A protein surface that mixes acidic side chains with nonpolar patches poses a double problem: a binder must cover the hydrocarbon without stranding charges away from water. The target here, a glutaredoxin family protein from Microbacteriaceae, presented such a surface to a nanobody.

Target sequence: MAGRAAGGAIRGLAYAGRMSATVLTLVGKPGCHLCDDARGVVTQVLEGLDATRAAEVTLEERSILDDPALADRFAEEIPVLLIDGRVHNYWRIDAERLRQALVER

Starting nanobody: QVQLVETGGGLVQPGGSLRLSCAASGFTFKFYLMGWARQVPGKGLEWVSYIAVSGRTAYQSSVKGRFTISRDNAKSTVYLQMNSLKPEDTAVYYCARGGSYFFDGLDPDAGGYWGQGTQVTVSS

Computed backbone of the complex, before any changes:
């Protein structure tokens, strides 16, 4: 298991295998209108996937206010959409490009 | 705003059962991994169970076979059915929305959300 050790947060466990084939991470901050717009595009693309593919995609959201490393890396570029940790888009999400990336995986 | 509200805790005798519910709002529930963690007196916060978008589940070894996590996407609600309760299960139970890149459990330090918790007490 290669999980992250939480610094006094959740303990005791153990691993599990991957629960999802694809992880989308939307990096932003509270009160960010572009971030809200990006979330809308992402969720609309996810609504349009067939059920089998949709079940293999998990959305998570991270805030630069909660993580100094994310702030150092992305503060001037939020919102950022990552697919499995790799930058897919900055600022505005292209719905068709995202859909193609998710279908081809 | 993201909100998670846990209900269903209480006092129960060893061997008893409880069903916890977590009502979620402020986000499109079906796209997120959800789970339960608990704060055991005198110990740190530990994960209990989680359920993926696909419906796949995982459980901490100490509760496997006794607890069952489920979700109802139409109601934006996650449940924890707890059977064969033991004094060791006494804790505040928190519903959590996953925010970890690693997917091996819930990680509040990775920007996850959780509610205010519901107390479960298992005592004679």
């Amino acid at each position: 298991m290669a999980g992250r050790a939480a610094g006094g947060a959740i303990r005791g466990l153990a691993y599990a295998g991957r629960m999802s084939a694809t992880v989308l991470t939307l990096v932003g901050k509270p009160g960010c209108h572009l971030c809200d717009d990006a979330r809308g595009v992402v969720t609309q693309v996810l609504e349009g996937l067939d059920a089998t593919r949709a079940a293999e995609v998990t959305l998570e959201e991270r805030s630069i206010l909660d993580d100094p490393a994310l702030a150092d890396r992305f503060a001037e570029e939020i919102p950022v959409l990552l697919i499995d940790g790799r930058v897919h888009n900055y600022w505005r999400i292209d719905a068709e490009r995202l859909r193609q990336a998710l279908v081809e995986r | 705003q993201v909100q998670l509200v846990e209900t269903g805790g209480g006092l129960v005798q060893p061997g008893g059962s409880l069903r916890l519910s977590c009502a979620a709002s402020g986000f499109t529930f079906k796209f997120y991994l959800m789970g339960w963690a608990r704060q055991v007196p005198g110990k740190g916060l530990e994960w209990v169970s989680y359920i993926a978008v696909s419906g796949r589940t995982a459980y901490q070894s100490s509760v496997k076979g006794r607890f069952t996590i489920s979700r109802d996407n139409a109601k934006s609600t996650v449940y924890l059915q707890m059977n064969s309760l033991k004094p060791e299960d006494t804790a505040v139970y928190y519903c959590a929305r996953g925010g970890s890149y690693f997917f091996d459990g819930l990680d509040p330090d990775a920007g996850g959300y959780w509610g205010q918790g519901t107390q479960v007490t298992v005592s004679s």

All structures and binding effects were model predictions, and experiments might show otherwise. Each mutant was compared with the baseline, the best design up to that point. Residues were numbered sequentially along each chain, not by an antibody scheme.

## Mutant 1: F31E

Phe31, in the binder's CDR1, lay against target Thr43, Leu46 and Glu47 and shared a backbone hydrogen bond with Leu59. With F31E, the binder was predicted to bind far less readily. No reliable pose emerged. Glutamate probably sacrificed nonpolar packing while bringing like charge toward target Glu47.

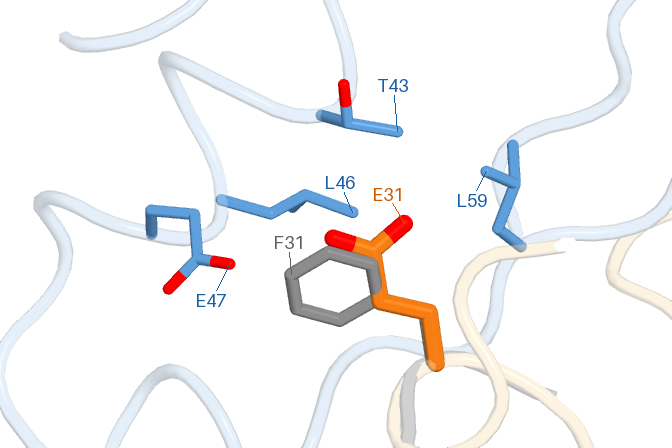
F31E laid onto the baseline pose, with the old side chain gray, the new one orange, and target Thr43, Leu46, Glu47 and Leu59 blue. Only one of the repeated predictions is pictured each time, with dashes for its possible hydrogen bonds; the text goes by what most predictions agree on, which may be fewer bonds.

## Mutant 2: S54F/A110Y

Ser54 in CDR2 touched target Ala55 and hydrogen-bonded to it, backbone to backbone; Ala110 in CDR3 had no steady partner. When S54F/A110Y was introduced, predicted binding weakened sharply. The complex could not be placed with confidence. Either aromatic ring may have been too bulky.

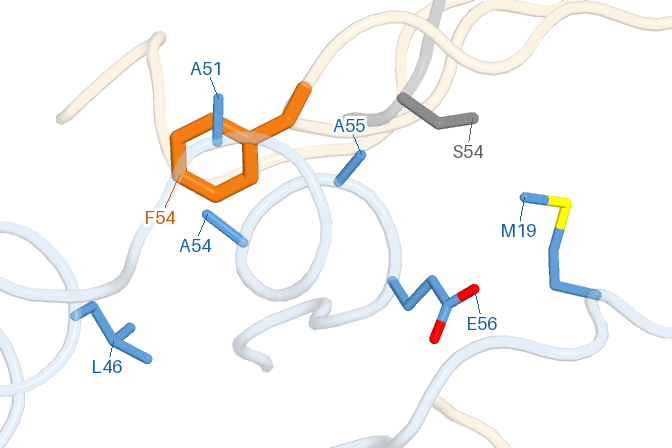
S54F near target Met19, Ala54, Ala55 and Glu56.

## Mutant 3: F31H/F102S

F31H/F102S replaced the ring covering target Thr43, Leu46 and Glu47, along with a CDR3 phenylalanine that lacked lasting contacts. In silico, it looked like a large downgrade. The pose was uncertain. Histidine, though aromatic, may have been too polar for the patch, but its effect was not isolated.

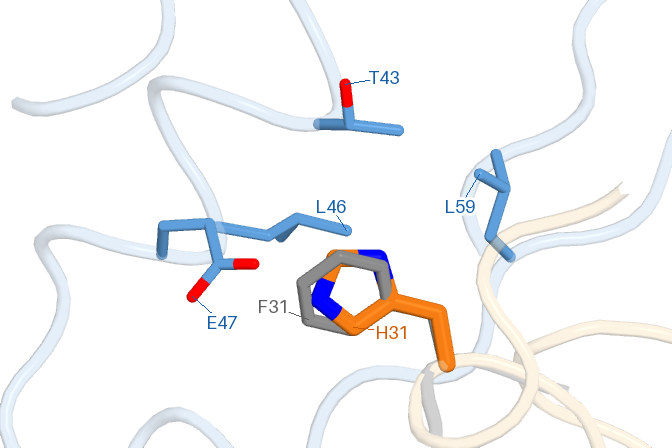
F31H on the baseline pose, beside target Thr43, Leu46 and Glu47.

## Mutant 4: F31S/Y32D

F31S/Y32D removed both Phe31 and its neighbour Tyr32, which rested on target Leu59 and hydrogen-bonded to Glu61. The prediction was a far worse binder. No dependable arrangement was found, plausibly because two rings were lost and aspartate faced an acidic partner.

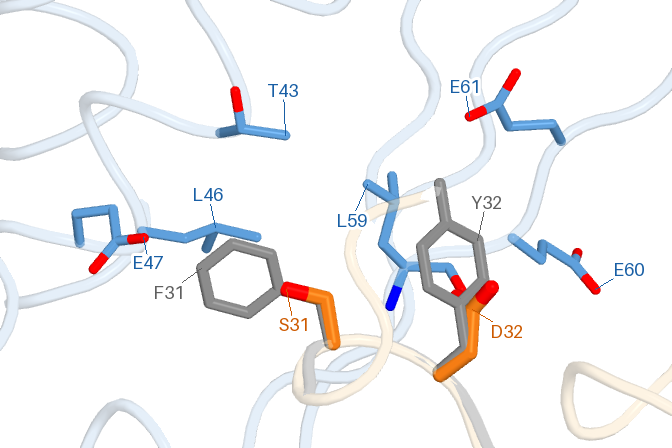
F31S/Y32D on the baseline pose, with target Leu46, Leu59 and Glu61.

## Mutant 5: F31S/Y50G

F31S/Y50G paired serine at the Phe31 patch with removal of CDR2 Tyr50, which contacted target Ala16 and Met19. Modelled engagement waned steeply. The binder found no settled position, perhaps because nonpolar cover was withdrawn from separate patches at once.

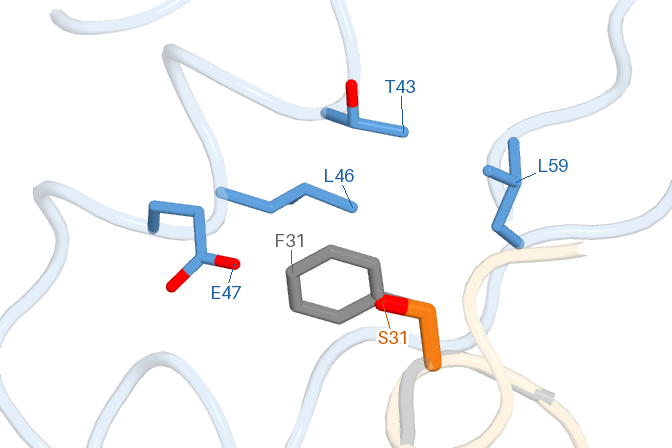
F31S on the baseline pose, facing target Thr43, Leu46 and Glu47.

## Mutant 6: R56Y/A110G

Arg56 in CDR2 lay on target Met19, hydrogen-bonded to its backbone and formed a salt bridge with Glu56; binder Ala110 had no regular contact. Carrying R56Y/A110G, the binder was expected to bind much less readily. With no trustworthy pose, the loss of arginine's polar bonds could not be separated from a possible loosening of CDR3 by glycine.

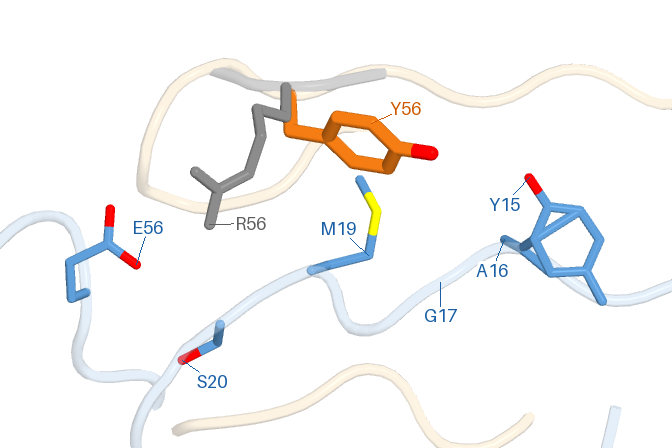
R56Y on the baseline pose, near target Met19 and Glu56.

## Mutant 7: D107G/D109S

In CDR3, Asp107 formed a salt bridge with target Arg4, while Asp109 had no steady partner. Once D107G/D109S was introduced, predicted binding improved, and this mutant became the baseline. The pose shifted, but neither new residue held a contact that explained the gain. Shedding negative charge near an acidic surface may have helped.

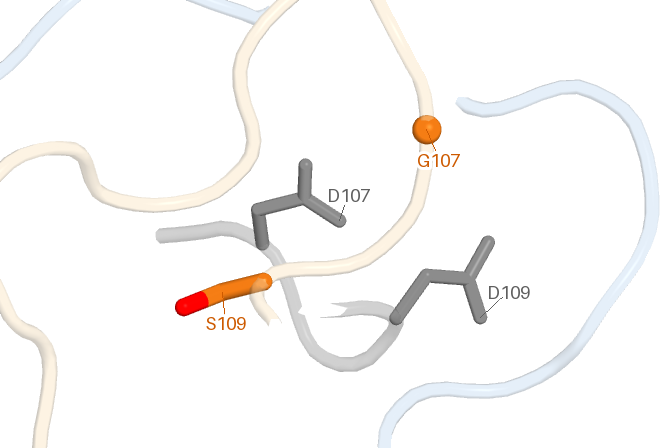
D107G/D109S, with the old binder laid onto the new pose and no target residue close enough to draw.

## Mutant 8: F102L/Y113L

Binder Phe102 now grazed target Ala14 and Ala16, and Tyr113, also in CDR3, made no lasting contact. Checked computationally, F102L/Y113L looked like a wash and was not kept. In a shifted pose, Leu102 met target Leu13 and Ala16, and binder Tyr50 also reached Leu13. The added packing brought no evident benefit.

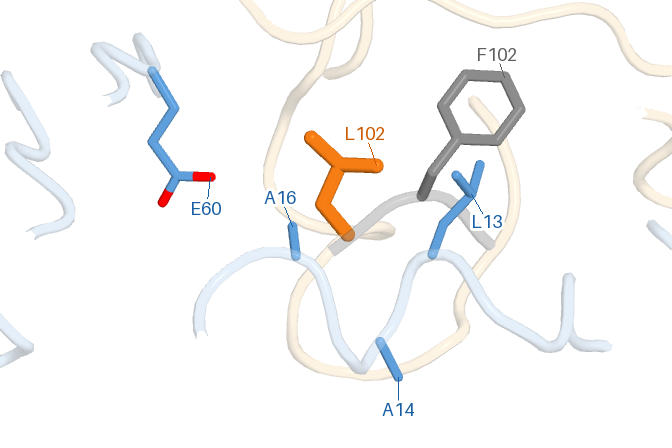
F102L among target Leu13, Ala14 and Ala16.

## Mutant 9: R56W/G105I

In this baseline, binder Arg56 leaned on target Met19, and Gly105 in CDR3 had no stable contact. R56W/G105I was judged by the model a much worse binder. Its placement was unresolved. Tryptophan might have crowded the interface, or isoleucine might have prevented a turn that glycine allowed.

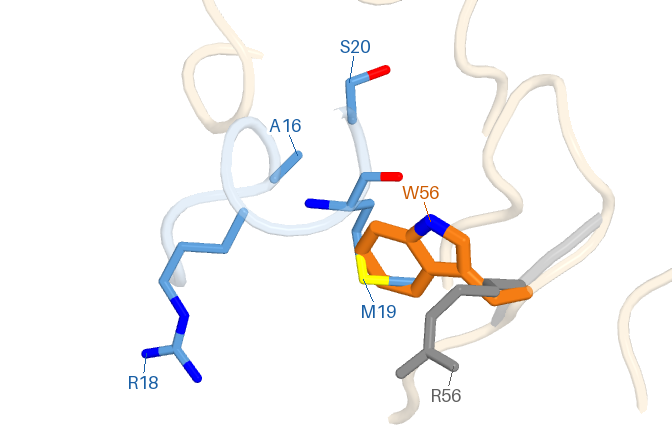
R56W on the baseline pose, beside target Arg18, Met19 and Ser20.

## Mutant 10: F31M/Y32H

F31M/Y32H altered the CDR1 pair that covered target Thr43, Leu46, Glu47, Leu59 and Glu61. Computed engagement fell drastically. No convincing complex remained. Methionine kept nonpolar character and histidine kept a ring, so the size and shape of one or both original residues probably mattered.

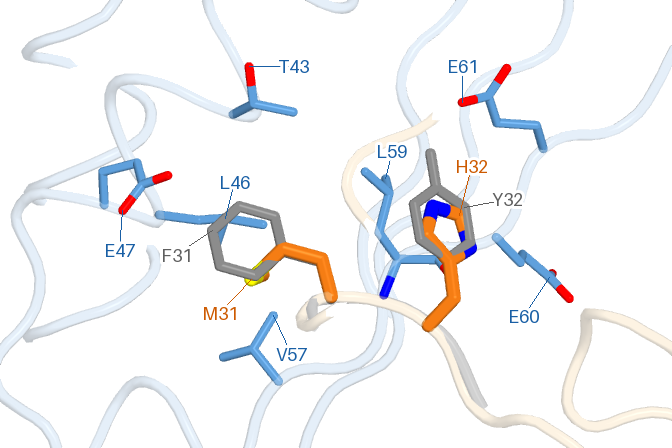
F31M/Y32H on the baseline pose, with target Leu46, Leu59 and Glu61.

## Mutant 11: V53N

Val53 in CDR2 sat against target Ala55 and Thr58. With V53N, the binder was predicted to bind about as before, and valine was retained. As the pose moved, Asn53 hydrogen-bonded to target Thr58 and the Val57 backbone. Binder Trp47 also reached target Ile10, and binder Arg56 bonded to the backbone of target Arg18. These gains may only have repaid the lost packing and the cost of dehydrating an amide.

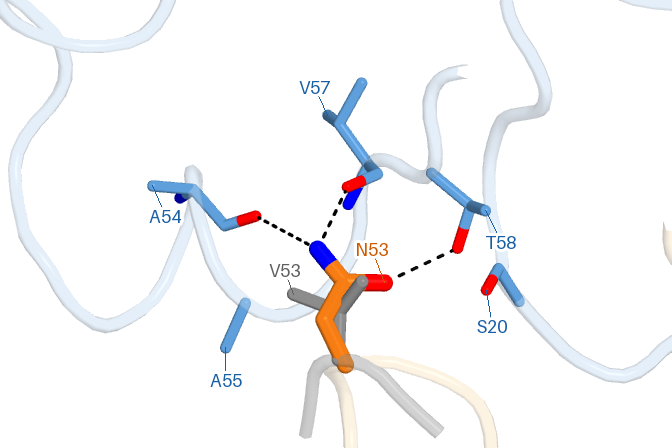
V53N beside target Ala55, Val57 and Thr58.

## Mutant 12: F31E/P108S

Binder Phe31 still covered target Thr43, Leu46 and Glu47, whereas Pro108 in CDR3 had no consistent partner. When F31E/P108S was introduced, modelled binding weakened greatly. No firm pose was obtained. F31E alone had done the same to the starting design, making it the likelier cause.

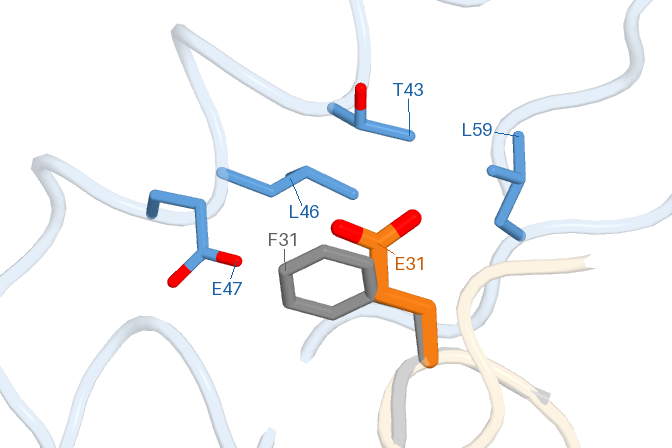
F31E on the baseline pose, against target Thr43, Leu46 and Glu47.

## Mutant 13: S100K

Ser100 in CDR3 touched target Val23, shared a backbone hydrogen bond with Gly17, and bonded to Glu60 through both backbone and hydroxyl. In silico, S100K looked like a severe downgrade. The pose shifted, leaving this residue only its backbone bond to Glu60. Despite its complementary charge, lysine was probably too long for the niche.

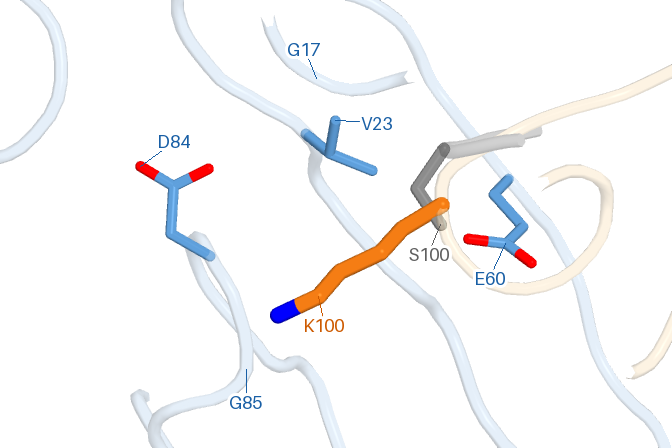
S100K among target Gly17, Val23 and Glu60.

## Mutant 14: F103E/S109N

In CDR3, Phe103 made a backbone hydrogen bond with target Ala14, and Ser109 had no steady contact. F103E/S109N was predicted to be a roughly neutral change and was set aside. In the altered pose, Glu103 only brushed target Arg11, and Asn109 target Asp66. Both probably stayed largely solvated.

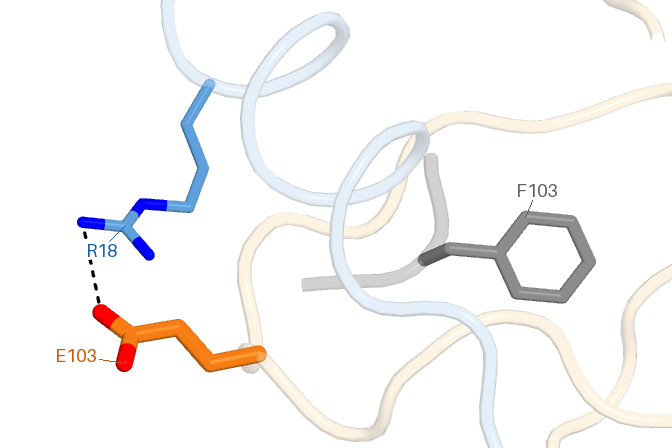
F103E near target Arg18, with the old binder laid onto the new pose.

## Mutant 15: Y50P

Binder Tyr50 lay against target Ala16 and Met19 and hydrogen-bonded to the Tyr15 backbone. Predicted engagement intensified with Y50P, which joined the baseline. Proline kept the Met19 contact, and the pose shifted to bring framework Leu45 and Trp114 onto target Ile10. A compact nonpolar ring may have let the target settle closer to the framework.

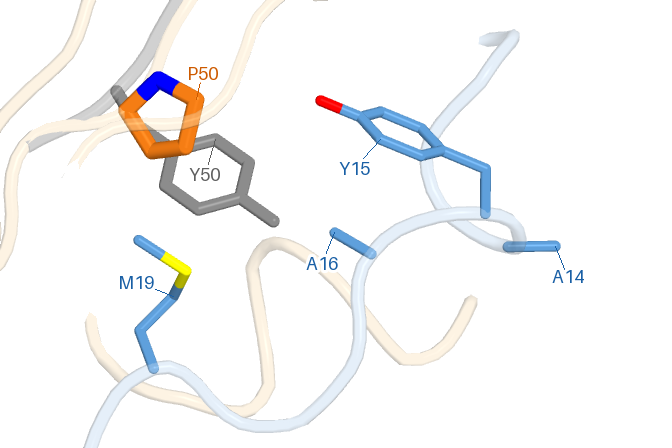
Y50P beside target Tyr15, Ala16 and Met19.

## Mutant 16: G107D/G112I

In CDR3, Gly107 skimmed target Gly8 and Ile10, and Gly112 scarcely reached target Arg4. With G107D/G112I, the binder was expected to bind more readily, and both mutations were carried forward. In the new pose, Ile112 rested on target Leu13 and the Asp107 backbone bonded to target Arg62. Binder Trp47 and Pro50 gained contact with target Ala16, and binder Phe103 with target Gly85. Added nonpolar burial was a plausible cause, although neither mutation was tested alone.

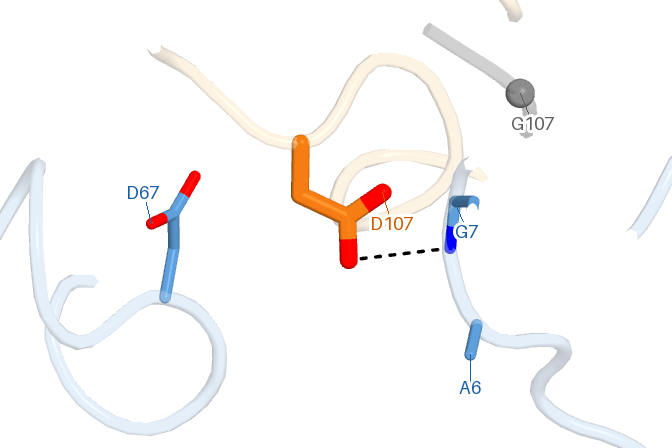
G107D near target Ala6, Gly7 and Asp67, with the old binder laid onto the new pose.

## Mutant 17: R56Y

Binder Arg56 lay along target Met19 and hydrogen-bonded to its backbone. When R56Y was introduced alone, predicted binding stayed about the same, and the baseline stood. Tyrosine kept the packing without the bond. Binder Leu45 and Trp114 gained contact with target Met1, and binder Tyr101 with target Arg18. The earlier loss with R56Y/A110G may therefore have reflected the glycine or the different background.

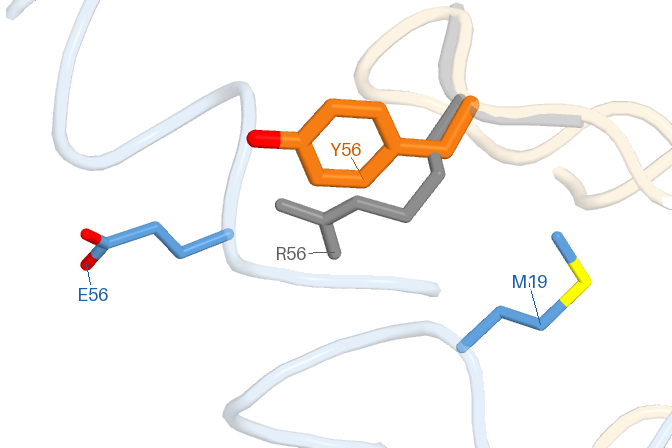
R56Y beside target Met19 and Glu56.

## What the predictions favored

Mutant 16 was the best design overall. It differed from the start by Y50P/D109S/G112I and was predicted to bind far better, with a confidently modelled interface.

Final sequence: QVQLVETGGGLVQPGGSLRLSCAASGFTFKFYLMGWARQVPGKGLEWVSPIAVSGRTAYQSSVKGRFTISRDNAKSTVYLQMNSLKPEDTAVYYCARGGSYFFDGLDPSAGIYWGQGTQVTVSS

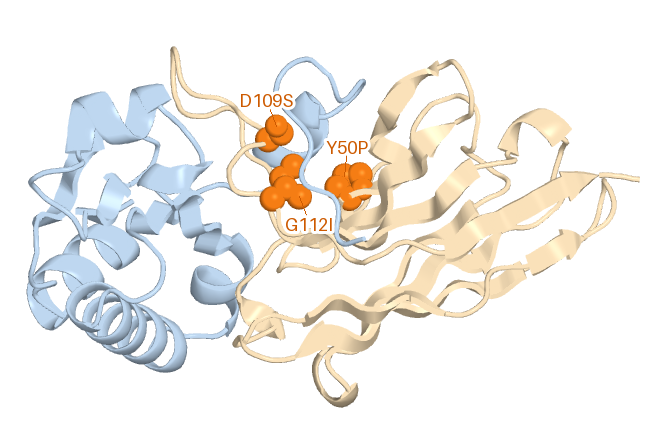
The final complex, with the target pale blue, the binder pale orange and side chains that differ from the start as orange spheres.

The predictions favored an aromatic CDR1, with Phe31 on the target helix bearing Thr43, Leu46 and Glu47, and Tyr32 on target Leu59 and Glu61. Every mutant lacking Phe31 fared far worse, although Tyr32 was never changed alone. At binder position 100, small serine was strongly preferred to lysine, even though it held no steady contact in the final pose.

Target Ile10, Leu13, Ala16 and Met19 were best met by nonpolar groups: compact proline at binder position 50, framework Leu45, Trp47 and Trp114, and probably Ile112. Binder position 53 accepted valine or asparagine, and in the final background position 56 could cover target Met19 with arginine or tyrosine.

The predictions argued against an acid at binder position 31, and less specifically against the paired mutations that added bulk at 54 and 110 or at 56 and 105. Overall, they favored close nonpolar fit supported by backbone hydrogen bonds over added size or complementary charge alone.